Nanobody replacements at an interface with cytidine deaminase

The target was cytidine deaminase: MTDELTRVAQEAKVRAYAPYSGFRVGAALETETGQVFSGCNVENASYGLTQCAERVALGAAVAAGYRRFRRLVIVADGEGAVAPCGACRQVLGEFGAGVEVWSFGDEGKRHWALADLYPEPFSRMDLEGVRDGEQPGAGDPETMRPTS

The starting nanobody, numbered sequentially along the chain, was: EVQLQASGGGLVQAGGSLRLSCAASGRSVSDVDMAWFRQAPGKEREFVTAIMRLYGYRSYTDSVKGRFTISRDNAKNTVYLEMNSLKPEDTAVYYCATNNGLRLGKLDGEATYDYWGQGTQVTVSS

Predicted starting complex, target first:
């Protein structure tokens, strides 16, 4: 159980700036040496300028001098746990694919190794096939491209 | 160039179920926000539900929470609306809509969506 990281992510979530969707997300990113950095989503009317919670947390950590991470917790509004946003595997993977990811909604939870995470797993109708690592290969840029 | 085709409407008894489909062309449904709106006779069109590109977040108007589910199938480039426990007040023309994925607006606002499908009629009899 990631109780301390979950508490930090929950506190960050309530500070989210989400006037367009109303959907709040908080993140807590833990370094290899145990420091914790938080972030929340910051929406912008230009979709491409919207900042996901996990990227905000990463930015805070890097600005504080940390580049090696071991755990990420995401907490979001709504019943189900959400996957990290579509670009976040690539962005977090820049710093190493050994990060464990937990995501919590009001009632659901999900867990991934970052190396296995890609944009499709929770939007597919067959969750069993997705969990088996159907798309191998960490750091494939094609799986993390933002839409233009 | 984006085109949306809504289908699956019909006549159903109260308590029944229907599934609406919105087939898209010109853009991938995974690259945009998708929404369903409905318009009952003599009323303004109102928001029903949306699925957000970011995080796959699903938003529902209060009157349909727990009864309606939005989903998408990327392989078929189609968004669905599962409607269960239908009530006479759900009678309306249902429209699917999408934005271009470049501008973020309020999910429940009509102005957020740039492309609209033809409606499909849902009629719920008592």
């Amino acid at each position: 159980m990631t109780d301390e990281l979950t508490r930090v992510a929950q506190e960050a979530k309530v500070r989210a700036y989400a006037p367009y969707s109303g959907f709040r997300v908080g993140a807590a990113l833990e370094t290899e040496t145990g420091q914790v950095f938080s972030g929340c989503n910051v929406e912008n009317a230009s979709y491409g300028l919207t900042q996901c919670a996990e990227r905000v947390a990463l930015g805070a950590a890097v600005a504080a001098g940390y580049r090696r991470f071991r755990r990420l917790v995401i907490v979001a509004d709504g019943e189900g746990a959400v996957a990290p946003c579509g670009a976040c595997r690539q962005v977090l993977g820049e710093f190493g694919a050994g990060v464990e990811v937990w995501s919590f909604g009001d009632e659901g939870k999900r867990h991934w190794a970052l190396a296995d995470l890609y944009p499709e797993p929770f939007s597919r109708m067959d969750l069993e096939g997705v969990r088996d690592g159907e798309q191998p290969g960490a750091g494939d840029p094609e799986t993390m491209r933002p839409t233009s | 160039e984006v085109q949306l085709q809504a289908s699956g409407g019909g006549l159903v008894q109260a308590g029944g179920s229907l599934r609406l489909s919105c087939a898209a062309s010109g853009r991938s449904v995974s690259d945009v926000d998708m929404a369903w709106f409905r318009q009952a006779p003599g009323k303004e069109r109102e928001f029903v539900t949306a699925i957000m590109r970011l995080y796959g977040y699903r938003s529902y108007t209060d009157s349909v929470k727990g009864r309606f589910t939005i989903s998408r199938d990327n392989a078929k480039n189609t968004v669905y609306l599962e409607m269960n426990s239908l009530k006479p007040e759900d009678t309306a023309v249902y429209y699917c809509a999408t934005n271009n994925g470049l501008r973020l607006g309020k999910l429940d606002g009509e102005a957020t969506y740039d492309y609209w499908g033809q409606g499909t009629q849902v009629t719920v009899s008592s």

All structures and binding effects were computed with a model, and none was measured.

The first mutant combined p.Arg53Lys in CDR2 with p.Leu104Phe in CDR3, and predicted affinity increased. Lys53 lay against target Tyr47 as the arginine had. Phe104 kept the leucine's backbone hydrogen bond to target Ala45 and its packing against Tyr20, Glu43, Ala45 and Tyr47, while also reaching Ser21. Binder Met52 gained contact with target Phe23. The broader ring may have covered this loop surface better, though neither replacement was tested alone. This became the reference.

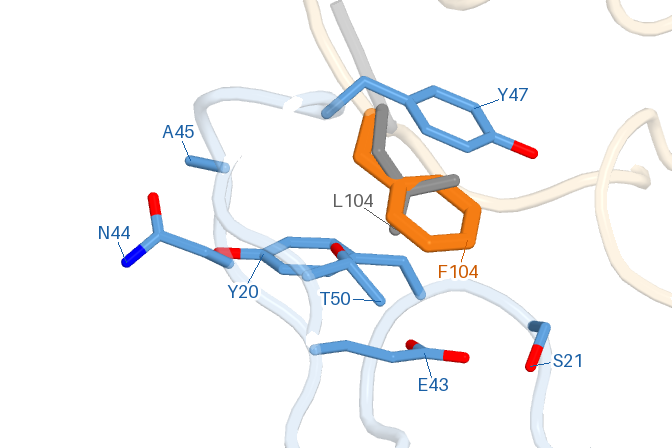
The p.Leu104Phe site near target Tyr20, Ser21, Ala45 and Tyr47, with the old side chain gray, the new one orange and target residues blue. Here and below, any dashes link polar atoms that lie close in one sampled model; only those that persist from model to model count as bonds in the text.

Pairing p.Gly101Ile with p.Lys106Ala in CDR3 was predicted to weaken binding greatly, and the model could not place the nanobody reliably. Gly101 had only grazed target Tyr47, and Lys106 target Pro19 and Tyr20, so these contacts explained little. Isoleucine may have restricted a loop shape that glycine allowed.

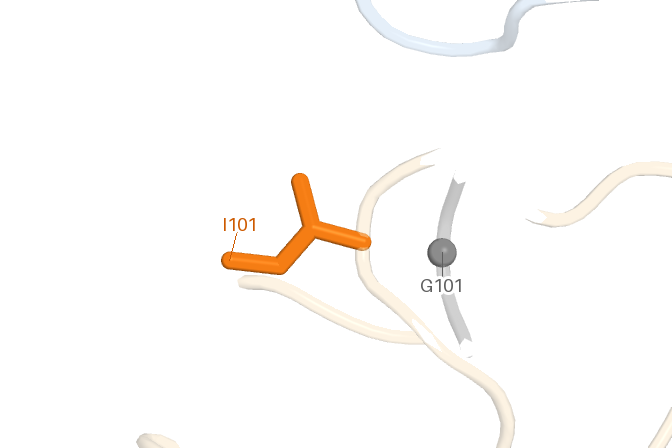
The p.Gly101Ile site, with no target residue near enough to draw.

With p.Leu54Arg, p.Tyr57Phe and p.Asn99Leu, predicted affinity decreased sharply and no dependable complex emerged. Leu54 had rested on target Tyr47 and Thr50, Tyr57 on Phe23, and Asn99 had brushed Tyr47. A charge at the uncharged patch around position 54 was one plausible cost.

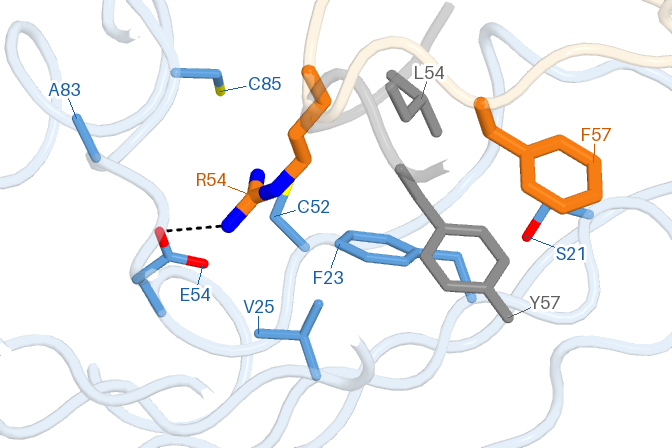
The p.Leu54Arg and p.Tyr57Phe sites, with target residues including Phe23, Cys52 and Glu54.

Next came p.Asp33Glu in CDR1 with p.Leu102Phe in CDR3, which gave a large decrease in predicted affinity. Both original residues had hydrogen-bonded to target Tyr47, Leu102 through its backbone. The larger side chains might have disturbed that arrangement, but the modelled placement was too uncertain to tell.

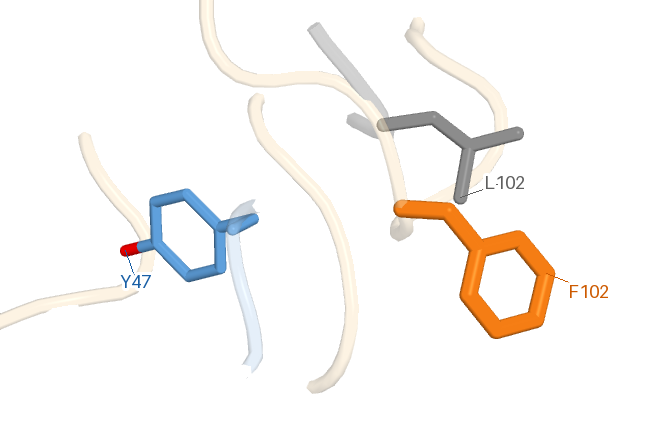
The p.Leu102Phe site beside target Tyr47.

The mutant carrying p.Leu102Met and p.Lys106Leu was predicted to weaken binding and also lacked a trustworthy placement. Methionine could in principle have kept the backbone bond to target Tyr47, and Lys106 had been peripheral, so the old contacts offered no clear cause.

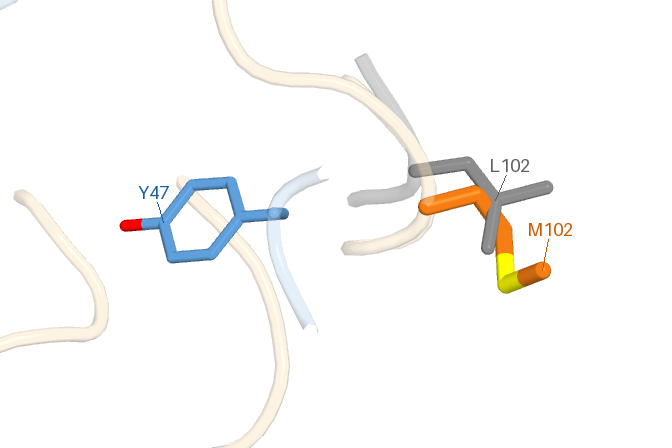
The p.Leu102Met site beside target Tyr47.

Predicted affinity decreased steeply with p.Arg103Gly and p.Phe104Trp, leaving the binding mode unresolved. Arg103 had scarcely met target Ala45 and Tyr47, whereas Phe104 had packed broadly there. Tryptophan may have been too bulky, or glycine may have loosened the strand that bonded to Ala45.

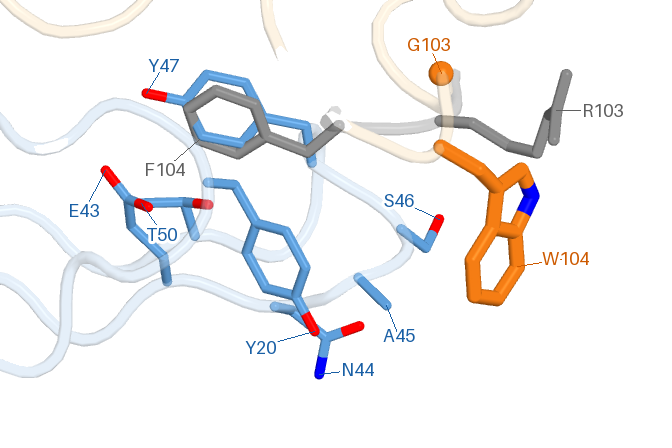
The p.Phe104Trp and p.Arg103Gly sites, with target residues including Tyr20, Glu43, Ala45 and Tyr47.

Two serines, p.Leu54Ser and p.Leu102Ser, were predicted to weaken binding severely. No convincing complex was obtained. Both leucines had engaged target Tyr47, and serine at 54 probably offered too little surface to cover it and Thr50.

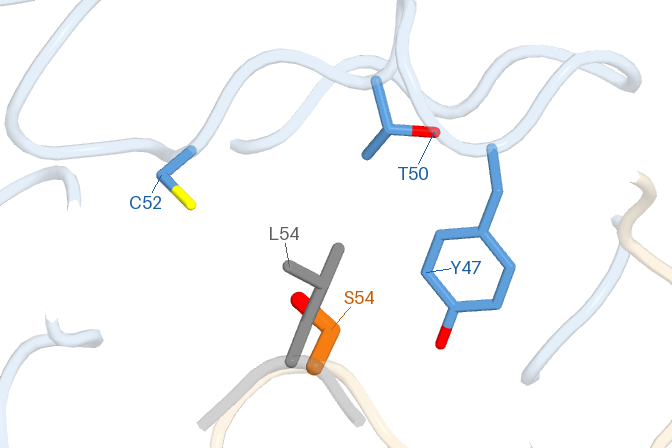
The p.Leu54Ser site with target Tyr47, Thr50 and Cys52.

At the same positions, p.Leu54Tyr and p.Leu102Glu increased predicted affinity. Tyr54 retained the packing on target Tyr47 and Thr50, extended it to Cys52 and hydrogen-bonded to the Tyr47 backbone. Binder Lys53 gained a bond to Tyr47 through its own backbone, while Glu102 preserved the leucine's backbone bond. Tyrosine's combination of a packing ring and a polar group seemed to suit the site, although glutamate could have contributed. This mutant became the reference.

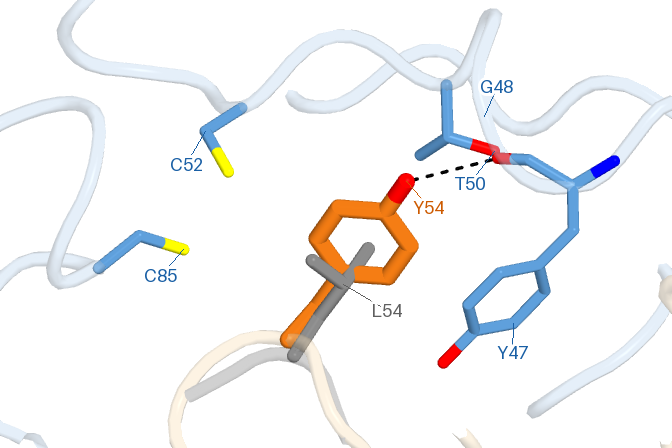
The p.Leu54Tyr site with target Tyr47, Gly48, Thr50, Cys52 and Cys85.

Introducing p.Asp33Thr and p.Gly105Phe caused a large decrease in predicted affinity, with no reliable docking. Asp33 had packed against and hydrogen-bonded to target Tyr47, and Gly105 had lightly touched Tyr20. Threonine may have fitted Tyr47 poorly, or a ring at 105 may have distorted CDR3.

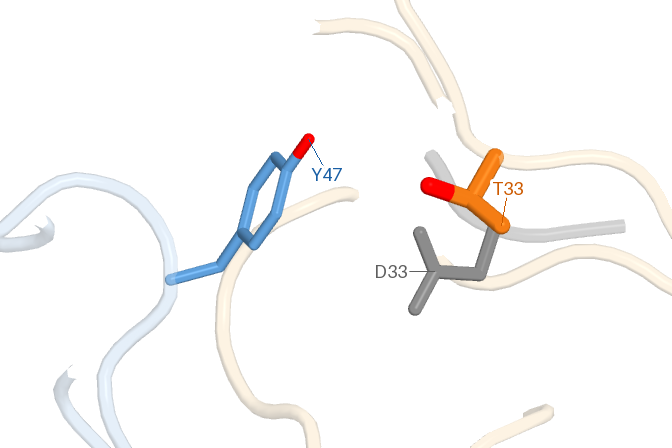
The p.Asp33Thr site beside target Tyr47.

The triple mutant p.Gly56Asp, p.Tyr57Pro and p.Asn99Ser was predicted to weaken binding greatly, and its position on the target was uncertain. Gly56 had made no persistent contact and Asn99 very little, but Tyr57 had packed on target Phe23. Losing that aromatic ring, or reshaping CDR2 by removing a glycine and adding a proline, could have been responsible.

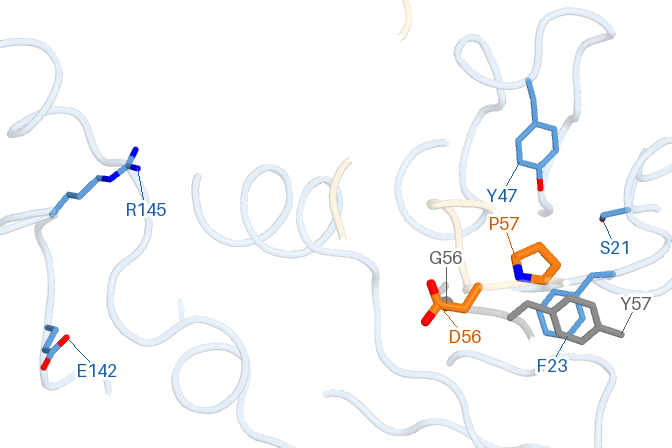
The p.Tyr57Pro and p.Gly56Asp sites, with target residues including Ser21, Phe23 and Tyr47.

Two reversions, p.Tyr54Leu and p.Phe104Leu, together with p.Arg58Thr, decreased predicted affinity. Leu54 lost the hydrogen bond to target Tyr47 and the contact with Thr50. Leu104 no longer reached target Ser21 or Thr50, both touched by Phe104 in this reference. Position 58 made no steady contact either way. Binder Lys53 and Lys106 lost their bonds to target Tyr47 and Pro19, respectively, although binder Leu107 gained a backbone bond to Tyr20. The pattern suggested that the two aromatic side chains filled their sites better.

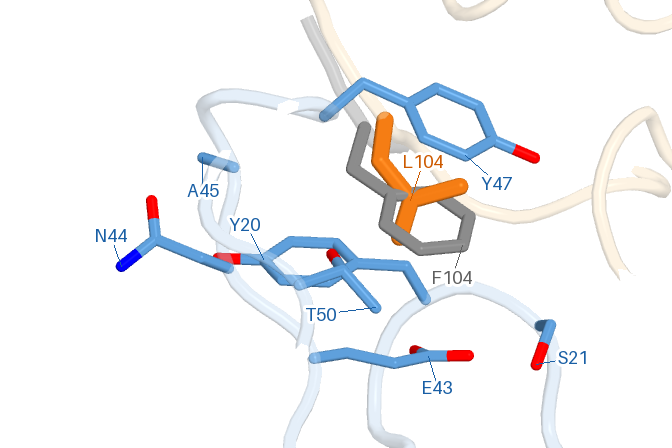
The p.Phe104Leu site, with target residues including Tyr20, Ser21, Ala45, Tyr47 and Thr50.

For p.Tyr57Arg with p.Leu107Phe, predicted affinity decreased markedly and the model settled on no clear complex. Tyr57 and Leu107 had packed on target Phe23 and Ser21, respectively. A long charged chain and a bulkier ring may have matched that target loop poorly.

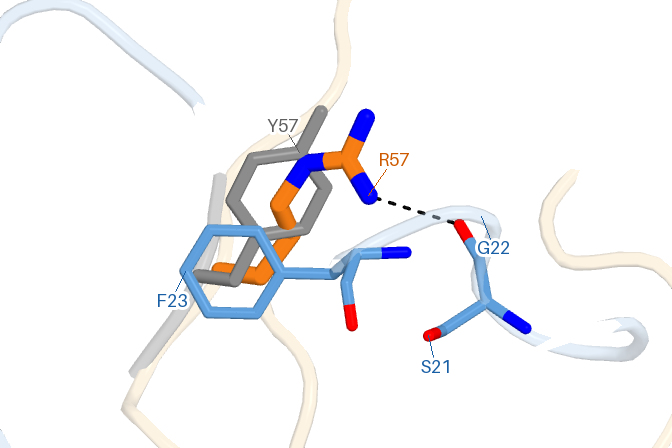
The p.Tyr57Arg site with target Ser21, Gly22 and Phe23.

Combining p.Tyr54Leu with p.Gly105Leu was predicted to weaken binding substantially. Leu54 still packed on target Tyr47 and Thr50 but gave up Cys52 and the hydrogen bond, and the bonds from binder Lys53 and Lys106 disappeared again. Leu105, like glycine, only skimmed target Tyr20. The repeated losses pointed to Tyr54 supporting neighbouring interactions, with strain at 105 a possible extra cost.

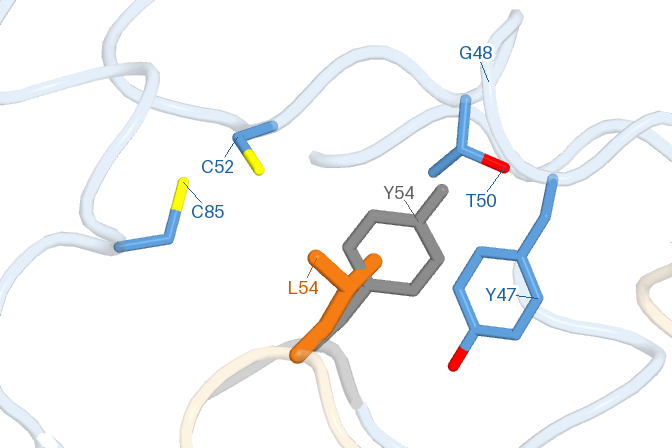
The p.Tyr54Leu site with target Tyr47, Gly48, Thr50, Cys52 and Cys85.

With p.Asp33Leu, p.Tyr57His and p.Arg58Thr, predicted affinity increased greatly. Leu33 packed on target Tyr47 without the aspartate's hydrogen bond, His57 kept the contact with Phe23, and Thr58 stayed clear of the target. Binder Phe104 picked up target Asn44, while binder Tyr55 lost Pro84. These small shifts did not explain so large a gain. Leucine may have avoided the cost of burying a charge against Tyr47, but its share could not be separated, and Thr58 had also appeared in a mutant with lower predicted affinity. All three were carried into the new reference.

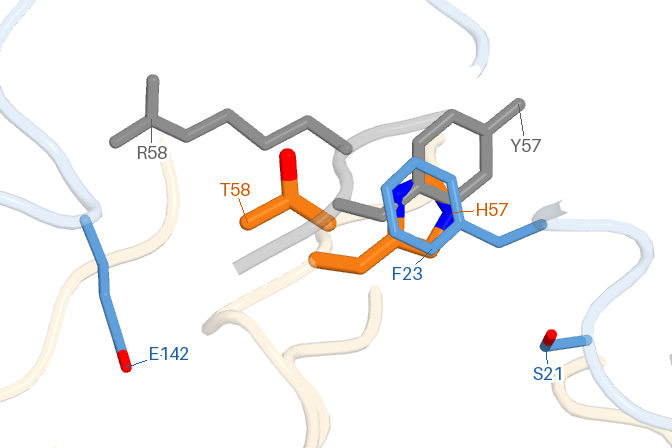
The p.Tyr57His and p.Arg58Thr sites with target Ser21, Phe23 and Glu142.

The pair p.Lys53Arg and p.Tyr54Ile was predicted to weaken binding greatly. Arg53 kept the lysine's interactions and added a hydrogen bond to the backbone of target Tyr47. Ile54, however, touched only Thr50, giving up Tyr47 and Cys52. Binder Met52 also lost target Phe23, and binder Phe104 lost Ser21. The extra bond apparently could not offset the reduced packing.

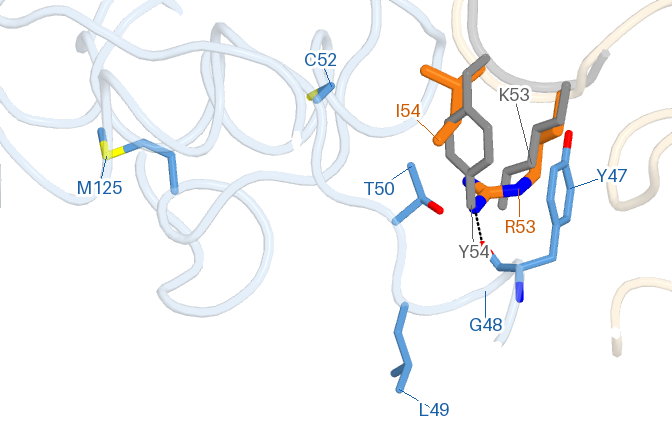
The p.Tyr54Ile and p.Lys53Arg sites, with target residues including Tyr47, Thr50 and Cys52.

The best design therefore carried p.Asp33Leu, p.Arg53Lys, p.Leu54Tyr, p.Tyr57His, p.Arg58Thr, p.Leu102Glu and p.Leu104Phe. Its interface was modelled with confidence, and its predicted affinity was far above that of the start.

Its sequence was: EVQLQASGGGLVQAGGSLRLSCAASGRSVSDVLMAWFRQAPGKEREFVTAIMKYYGHTSYTDSVKGRFTISRDNAKNTVYLEMNSLKPEDTAVYYCATNNGERFGKLDGEATYDYWGQGTQVTVSS

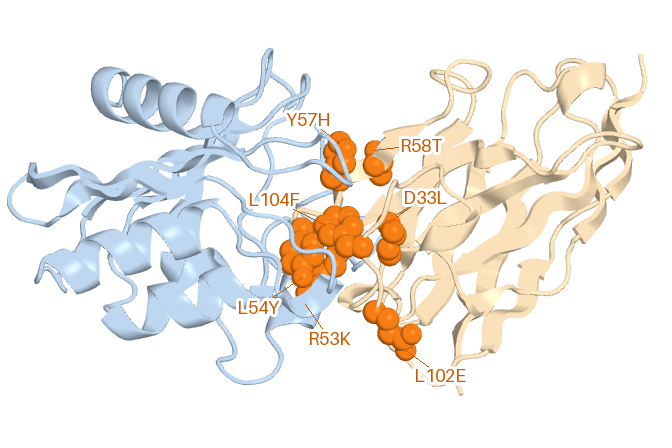
The whole final complex, with the target pale blue, the nanobody pale orange and side chains differing from the start as orange spheres.

Overall, the predictions favored surrounding target Tyr47 with packing from binder Leu33, Lys53, Tyr54, Asn99 and Phe104, supported by backbone bonds from binder 102 to Tyr47 and 104 to Ala45. Tyrosine at 54 offered both reach and a hydrogen bond, and phenylalanine at 104 gave broad coverage. Binder Tyr55, never varied, packed among target Phe23, Val25, Cys52 and Val82 and hydrogen-bonded to Ala53 and Glu54. Binder Met52, His57 and Leu107 covered target Ser21 and Phe23, while binder Lys106 bonded to the Pro19 backbone.

The predictions disfavored mutants that replaced binder glycines 56, 101 or 105, removed Lys106, put arginine, serine or isoleucine at 54, or put tryptophan at 104. They likewise disfavored those with glutamate or threonine at 33, or phenylalanine, proline or arginine at 57. Because every mutant changed several residues, these preferences applied most firmly to the combinations tried.